A lone tyrosine stood in a loop at one end of a long, mostly helical site on the target, a transcriptional regulator. The binder was a 72-residue miniprotein with two helices.

Target sequence: MTTIPDHAHPADPVPNAAPRGYAGHKDDHLSRLHKVEGQVRGITRMVGEDRYCIDVLTQISAVTHALQEVALGLLDDHVRHCVHGAVRADEAEGDAKLDELTLALRRTLRL

Starting binder sequence: MPRRTDEESLREFMREQERRNERNVRLFAEVAEELKEIARELEEEGGEDKKRIAKRLEIIAELLEELARQLA

Folding the sequences together gives this model.
């Protein structure tokens, strides 16, 4: 529930750029995620080979931080998108976008 | 590379964690500052609608700063 869902728009008649929040950075996010997939497979192999525990932990930490970078980039893209949209939208639509963002952030913060 | 791996590896691991956390914290702070700047511009433009949005943006910026503190 920590995702910032704009996915209510997949059937929206908005032009092909409906999820504009991170569309300009999508290839970068995918590239990072593909690298993470490879790293996880490598960790699986290391555990199967009974590799030294600290070496495995080091690789797990690297993957965790790579995922954190992706998550922060997606959040940053989404926040910028919501704010720019809210400033340009009519009052009701802008308020709804900001309400959705606020709720997502409060859930992430364990409030 | 396996020599003296325990303590030196943990120390390098902890240093790398610190650097990554600092980068993430800076990113959140940067976004929060951008939101505050937009809020100031909206207040200068005036109008009740703009001031209401500006107030909302300030709250969001504070939430981002809190999230950054939790990640650090």
């Amino acid at each position: 529930m920590t995702t910032i869902p704009d996915h209510a728009h997949p059937a929206d008649p908005v032009p092909n750029a409906a999820p504009r929040g991170y569309a300009g950075h999508k290839d970068d996010h995918l590239s990072r995620l593909h690298k993470v997939e490879g790293q996880v497979r490598g960790i699986t192999r290391m555990v199967g080979e009974d590799r030294y525990c600290i070496d495995v932990l080091t690789q797990i930490s690297a993957v965790t931080h790579a995922l954190q970078e992706v998550a922060l980039g997606l959040l940053d893209d989404h926040v910028r998108h919501c704010v720019h949209g809210a400033v340009r939208a009519d009052e009701a639509e802008g308020d709804a976008k900001l309400d959705e963002l606020t709720l997502a952030l409060r859930r992430t913060l364990r409030l | 590379m396996p020599r003296r791996t325990d303590e030196e590896s943990l120390r390098e691991f902890m240093r790398e964690q610190e650097r990554r956390n600092e980068r993430n914290v800076r990113l959140f702070a940067e976004v929060a500052e951008e939101l505050k700047e937009i809020a100031r511009e909206l207040e200068e433009e005036g109008g009740e609608d703009k001031k209401r949005i500006a107030k909302r943006l300030e709250i969001i910026a504070e939430l981002l700063e809190e999230l950054a503190r939790q990640l650090a």

Every structure and binding outcome described here was computed, and none was measured. In each round, mutations were made in the best binder so far, called the template, and the variant was compared with it.

## Round 1

L10I+L27Y+L71V left predicted binding essentially unchanged. The mutations exchanged a leucine for its isomer and another for an aromatic residue in the first helix, and shortened a leucine at the end of the second. Neither the starting design nor the variant could be placed reliably on the target, so no contacts could be assigned. The starting design remained the template.

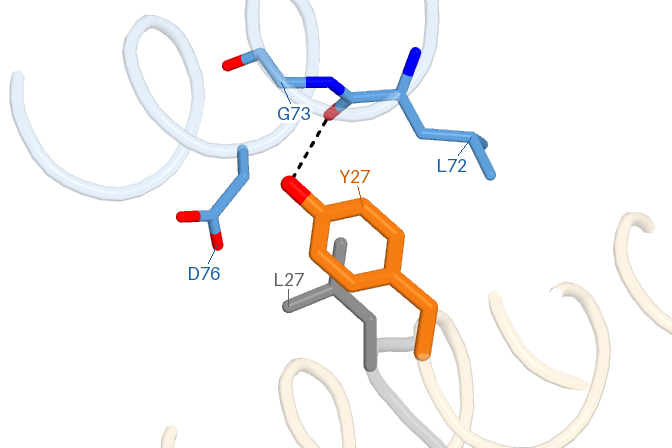
Binder mutation L27Y with target L72, G73 and D76; in the close-ups, old side chains are gray, new ones orange and target residues blue. Only one of the repeated predictions is pictured each time, with dashes for its possible hydrogen bonds; the text follows the consensus of the predictions, so the two can differ.

## Round 2

For N21A+L67A, the predicted effect was neutral. A polar side chain in the first helix and a hydrophobic one in the second were each trimmed to a methyl group. The binder's position was still uncertain, so the round said little about either residue, and the mutations were dropped.

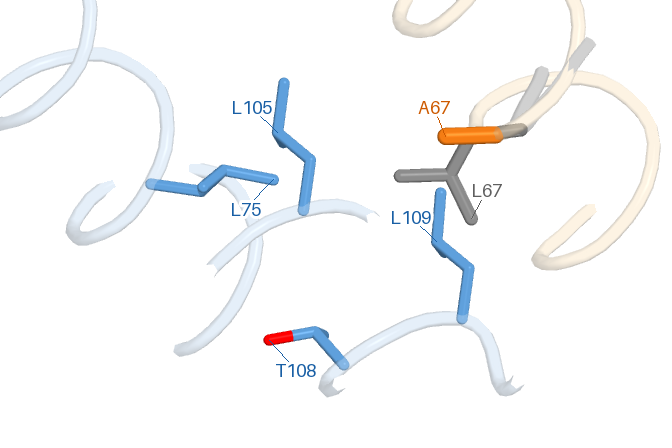
Binder mutation L67A with target L75, L105, T108 and L109.

## Round 3

D49N made no appreciable difference to predicted affinity. It removed a negative charge near the start of the second helix while preserving the side chain's shape. No dependable binding geometry emerged, and the template stayed the same.

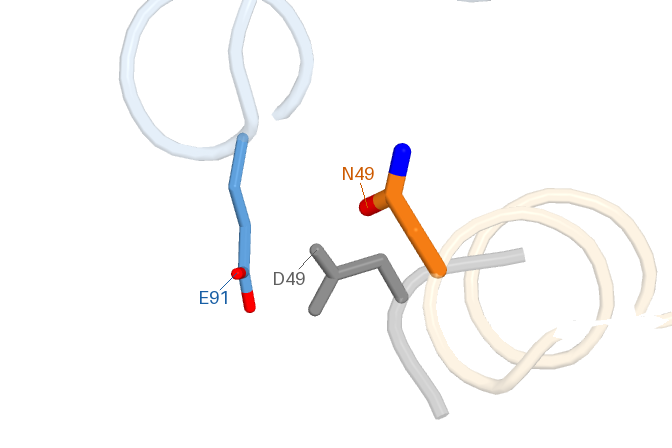
Binder mutation D49N with target E91.

## Round 4

R20M+V31I+E34Y was predicted to stabilize the complex. The binder now took up a defined position, with all three new side chains of its first helix on the target. M20 lay against target H65, and I31 against target L75 and D76. Y34 rested on target V79 and R80 and formed a hydrogen bond with H84.

Tyrosine plausibly suited this spot because its ring could cover nonpolar surface while its hydroxyl reached a polar partner. Isoleucine likewise offered more hydrophobic surface than valine. The individual contributions could not be separated, and all three mutations entered the template.

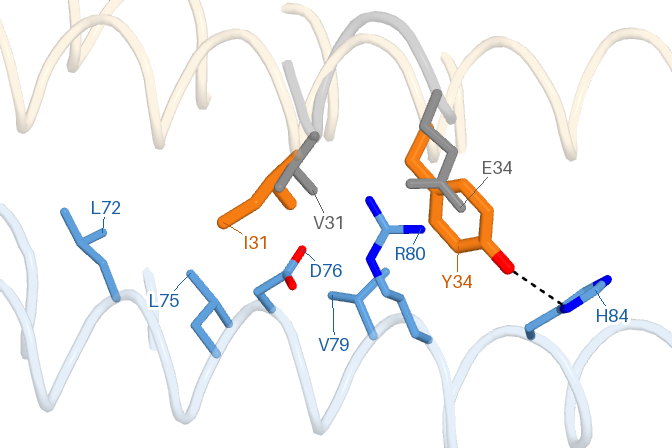
Binder mutations V31I and E34Y with target L72, L75, D76, V79, R80 and H84.

## Round 5

With F28W+Y34Q+D49H, predicted affinity was lower. In the template, F28 leaned on target L72, Y34 spanned target V79, R80 and H84, and D49 sat close to the like-charged target E91. The variant no longer had a reliable placement. Losing the tyrosine ring or accommodating a bulky tryptophan may have outweighed any relief of charge repulsion, but no single cause could be identified. The variant was discarded.

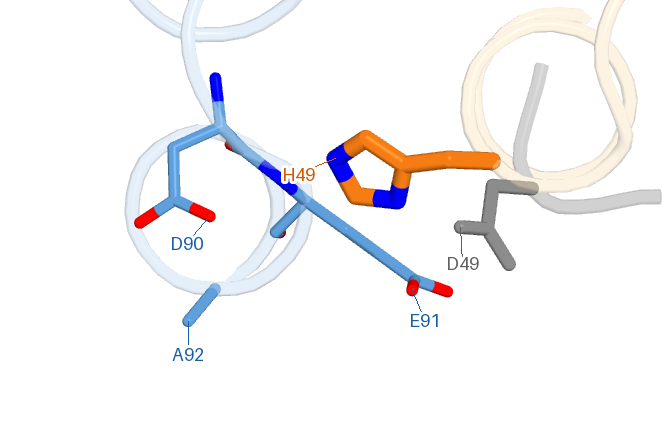
Binder mutation D49H, overlaid on the template's pose, with target D90, E91 and A92.

## Round 6

D6S+L42F was predicted to diminish binding. Binder D6 had packed against and hydrogen-bonded to Y52, the target's loop tyrosine, while binder L42 had only grazed target V87 and R88. Again the variant's position became uncertain. Serine may have been too short to reach the tyrosine, or phenylalanine too large for its surroundings. Neither was kept.

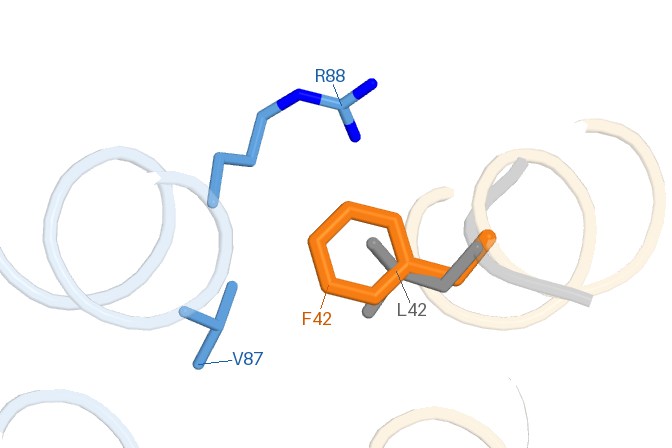
Binder mutation L42F, overlaid on the template's pose, with target V87 and R88.

## Round 7

The predicted effect of M20G was strongly positive. Methionine had pressed against target H65, whereas glycine hardly reached it. Other parts of the first helix gained contacts: S9 packed against target Y52 and hydrogen-bonded to D55, and E16 met target T58. In exchange, binder F13 left target S61, binder L63 left target L105, and binder R56 lost its hydrogen bond to the backbone of target D95.

Glycine usually weakens a helix, so the gain probably came from fit. A long side chain at position 20 may have acted as a wedge, and its removal may have let the helix settle closer to the target. G20 was carried forward.

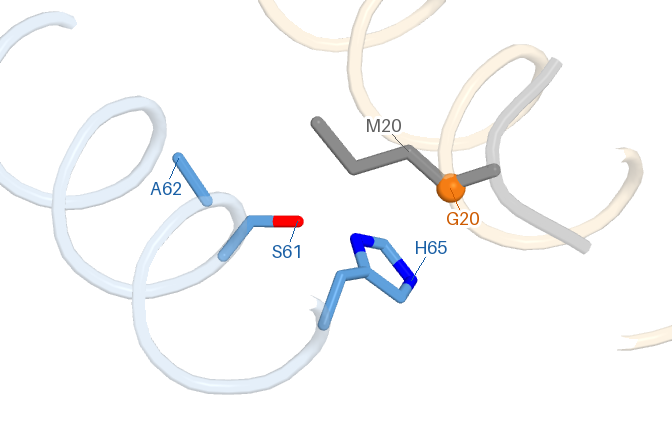
Binder mutation M20G with target S61, A62 and H65.

## Round 8

L27I was predicted to destabilize the complex. Leucine in the first helix had reached both E69 and L72 of the target, but isoleucine retained only L72. The two side chains have the same composition, which pointed to shape as the cause: leucine branches farther from the backbone and apparently covered this patch better. The template kept L27.

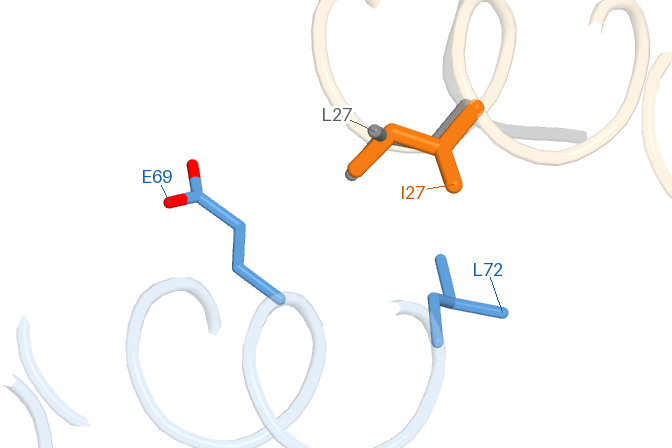
Binder mutation L27I with target E69 and L72.

## Round 9

L10A+N24L was predicted to boost binding. At binder position 10, leucine and alanine alike only brushed target I54. At position 24, asparagine had hydrogen-bonded to target Q68 and touched L72, whereas leucine nestled among target H65, Q68 and E69. Elsewhere, binder L67 lost contact with target L109.

Polar residues have nonpolar faces and stems, and covering these may have been worth more than an exposed hydrogen bond. Alanine could also have helped by favoring the helix, so neither mutation could take sole credit. Both joined the template.

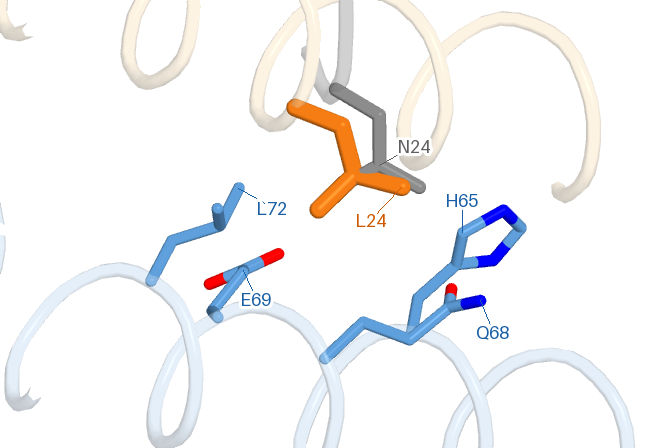
Binder mutation N24L with target H65, Q68, E69 and L72.

## Round 10

For E12D+E16R+F28R, all in the first helix, the predicted effect was negative. Position 12 remained at the fringe of target T58. E16 had lain across target T58, S61 and A62, with hydrogen bonds to H65 and the A62 backbone, but arginine merely skimmed T58. R28 still touched target L72, although a charged side chain is generally a poorer partner for leucine than phenylalanine is.

Binder R23 also lost its packing against target E69, and binder L64 against target L105. Either new arginine could have loosened the fit, and the variant was set aside.

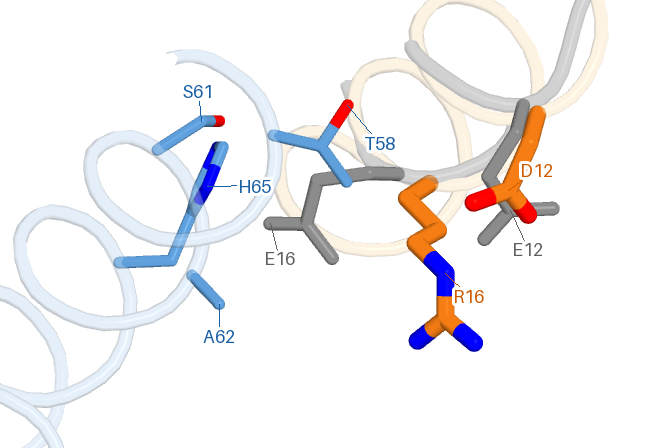
Binder mutations E16R and E12D with target T58, S61, A62 and H65.

## Round 11

Predicted affinity held steady with E16V. Valine gave up the glutamate's hydrogen bonds but preserved its packing against target T58, S61 and A62. This suggested that covering these small residues mattered more than charge or hydrogen bonding, and that arginine's failure to cover them may have counted against it. The template retained E16.

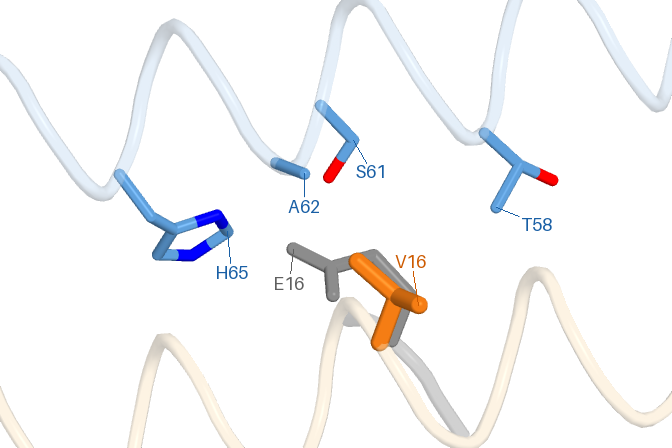
Binder mutation E16V with target T58, S61, A62 and H65.

## Round 12

L24F+I31P+L35T was predicted to destabilize the complex severely. The binder shifted on the target. F24 met target Q68 and L72, abandoning H65 and E69. P31 touched target V79 in place of L72, L75 and D76. Where L35 had packed against target V79 and L101, threonine made only glancing contact with V79 and V83.

Binder F28 found target L75, and binder Y34 and I38 found target V83. However, Y34 lost target V79 and its hydrogen bond to H84, and binder N21 lost its bond to target H65. Proline in mid-helix disrupts backbone hydrogen bonding and was a likely contributor, though the larger residue at 24 and the smaller, polar one at 35 may have shared the blame. None was retained.

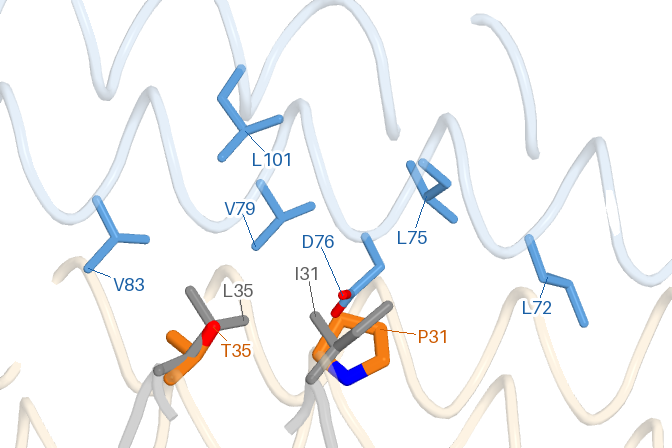
Binder mutations I31P and L35T with target L72, L75, D76, V79, V83 and L101.

## Round 13

E16V+I53L+L57T had little net effect on predicted binding. V16 again covered target T58, S61 and A62. In the second helix, position 53 stayed on target V87 but traded E91 and L98 for G94 and D95, and binder T57 largely withdrew from target L98. New hydrogen bonds from binder K50 to the backbone of target V87 and R88 may have offset the reduced hydrophobic contact. The template was unchanged.

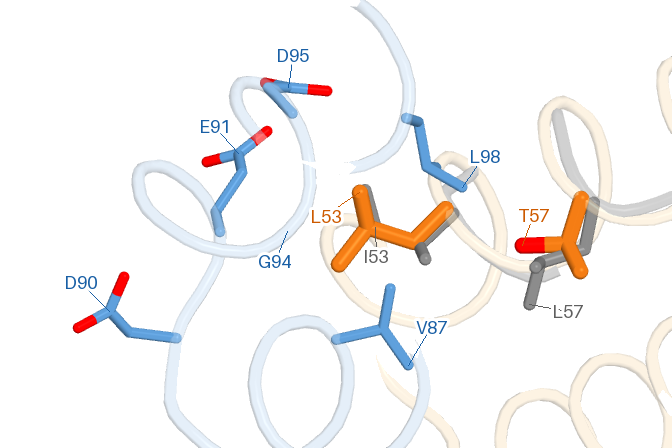
Binder mutations I53L and L57T with target V87, D90, E91, G94, D95 and L98.

## Round 14

L24M+Y34Q+I53H lowered predicted affinity. M24 lay on target Q68 and L72, away from H65 and E69. Q34 still packed against target V79 and R80 and formed hydrogen bonds to D76 and R80, but lost the link to H84. H53 kept the isoleucine's packing partners, added target G94, and hydrogen-bonded to target D95 and the backbone of V87 and E91.

Meanwhile, binder N21 lost its bond to target H65, binder I31 left target L75, and binder I60 left target L98. The new polar contacts apparently did not repay the lost packing, perhaps because polar groups must shed water to form them. The variant was not adopted.

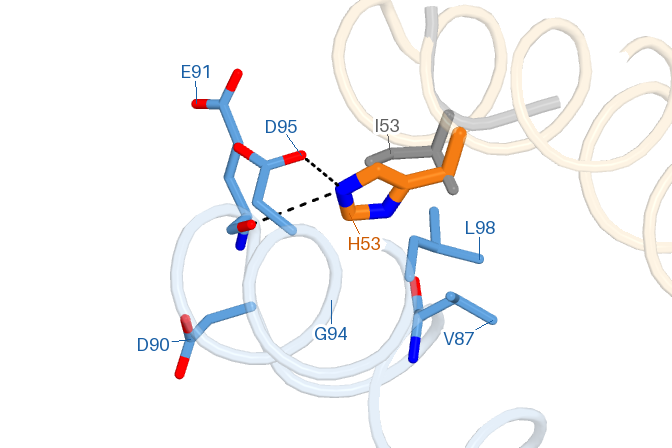
Binder mutation I53H with target V87, D90, E91, G94, D95 and L98.

## Round 15

The predicted effect of T5S+L57T was negligible. Position 5, in the binder's N-terminal loop, had no persistent target contact with either residue. Binder T57 only brushed target V87 and L98, while binder K50 again gained a hydrogen bond to the backbone of target R88. Leucine at binder position 57 thus appeared dispensable, but its replacement offered no advantage and the template stood.

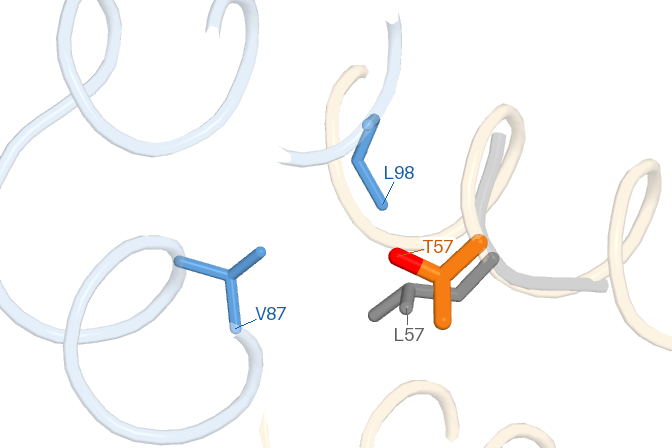
Binder mutation L57T with target V87 and L98.

## Round 16

E16V+Q17N left the predicted stability of the complex about the same. V16 packed against target T58 and A62 without the glutamate's hydrogen bonds. The shorter N17 lost the glutamine's bond to target S61 and only skirted S61 and H65. The backbone of binder N21 gained a hydrogen bond to target H65, and binder L67 regained target L109, possibly in compensation. Neither mutation was kept.

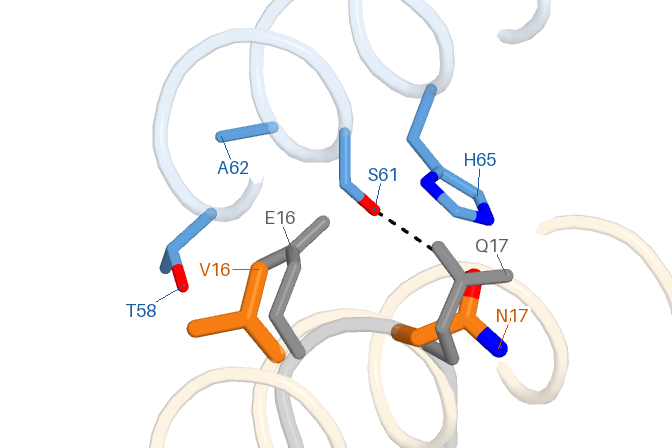
Binder mutations E16V and Q17N with target T58, S61, A62 and H65.

## The resulting design

The best design was the template from round 9, which differed from the start by L10A+R20G+N24L+V31I+E34Y. Its predicted binding was far stronger, and its interface was modelled with confidence.

Final binder sequence: MPRRTDEESAREFMREQERGNERLVRLFAEIAEYLKEIARELEEEGGEDKKRIAKRLEIIAELLEELARQLA

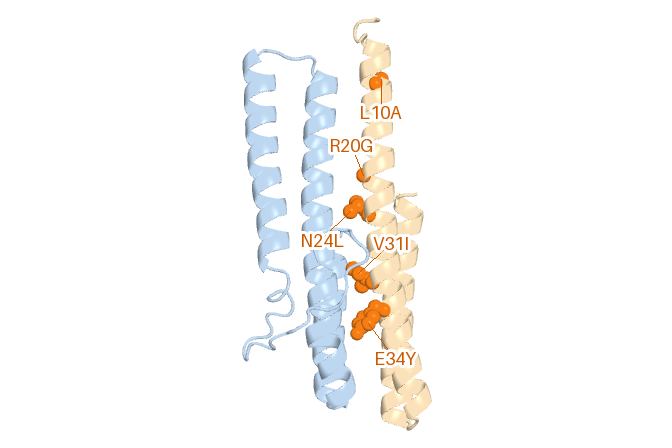
The whole final complex, with the target pale blue, the binder pale orange and side chains that differ from the start as orange spheres.

## What the target wanted

The predictions favored an intact first helix fitted closely along the target. Glycine at binder position 20, opposite target H65, was much better than methionine, and leucine at 27, against target E69 and L72, was better than isoleucine. The favored design also placed L24, F28, I31 and L35 along the surface from target H65 to V79, followed by Y34 reaching H84, although these residues were tested only in combinations. Binder position 16 accepted either glutamate or valine over target T58 and A62.

In the model, binder D6 and S9 held the end near target Y52, while I53, I60 and L64 of the second helix covered target V87, L98, L101 and L105. Salt bridges, not themselves tested, joined binder R23 to target E69, binder E41 and E45 to target R88, and binder R52 and R56 to the acidic patch of target E91, D95 and D99. Binder positions 5 and 57 seemed tolerant.

The predictions disfavored a long side chain at binder position 20 and isoleucine at 27, along with combinations that put proline in the first helix, introduced arginines at 16 and 28, or traded Y34 and other packing residues for polar ones.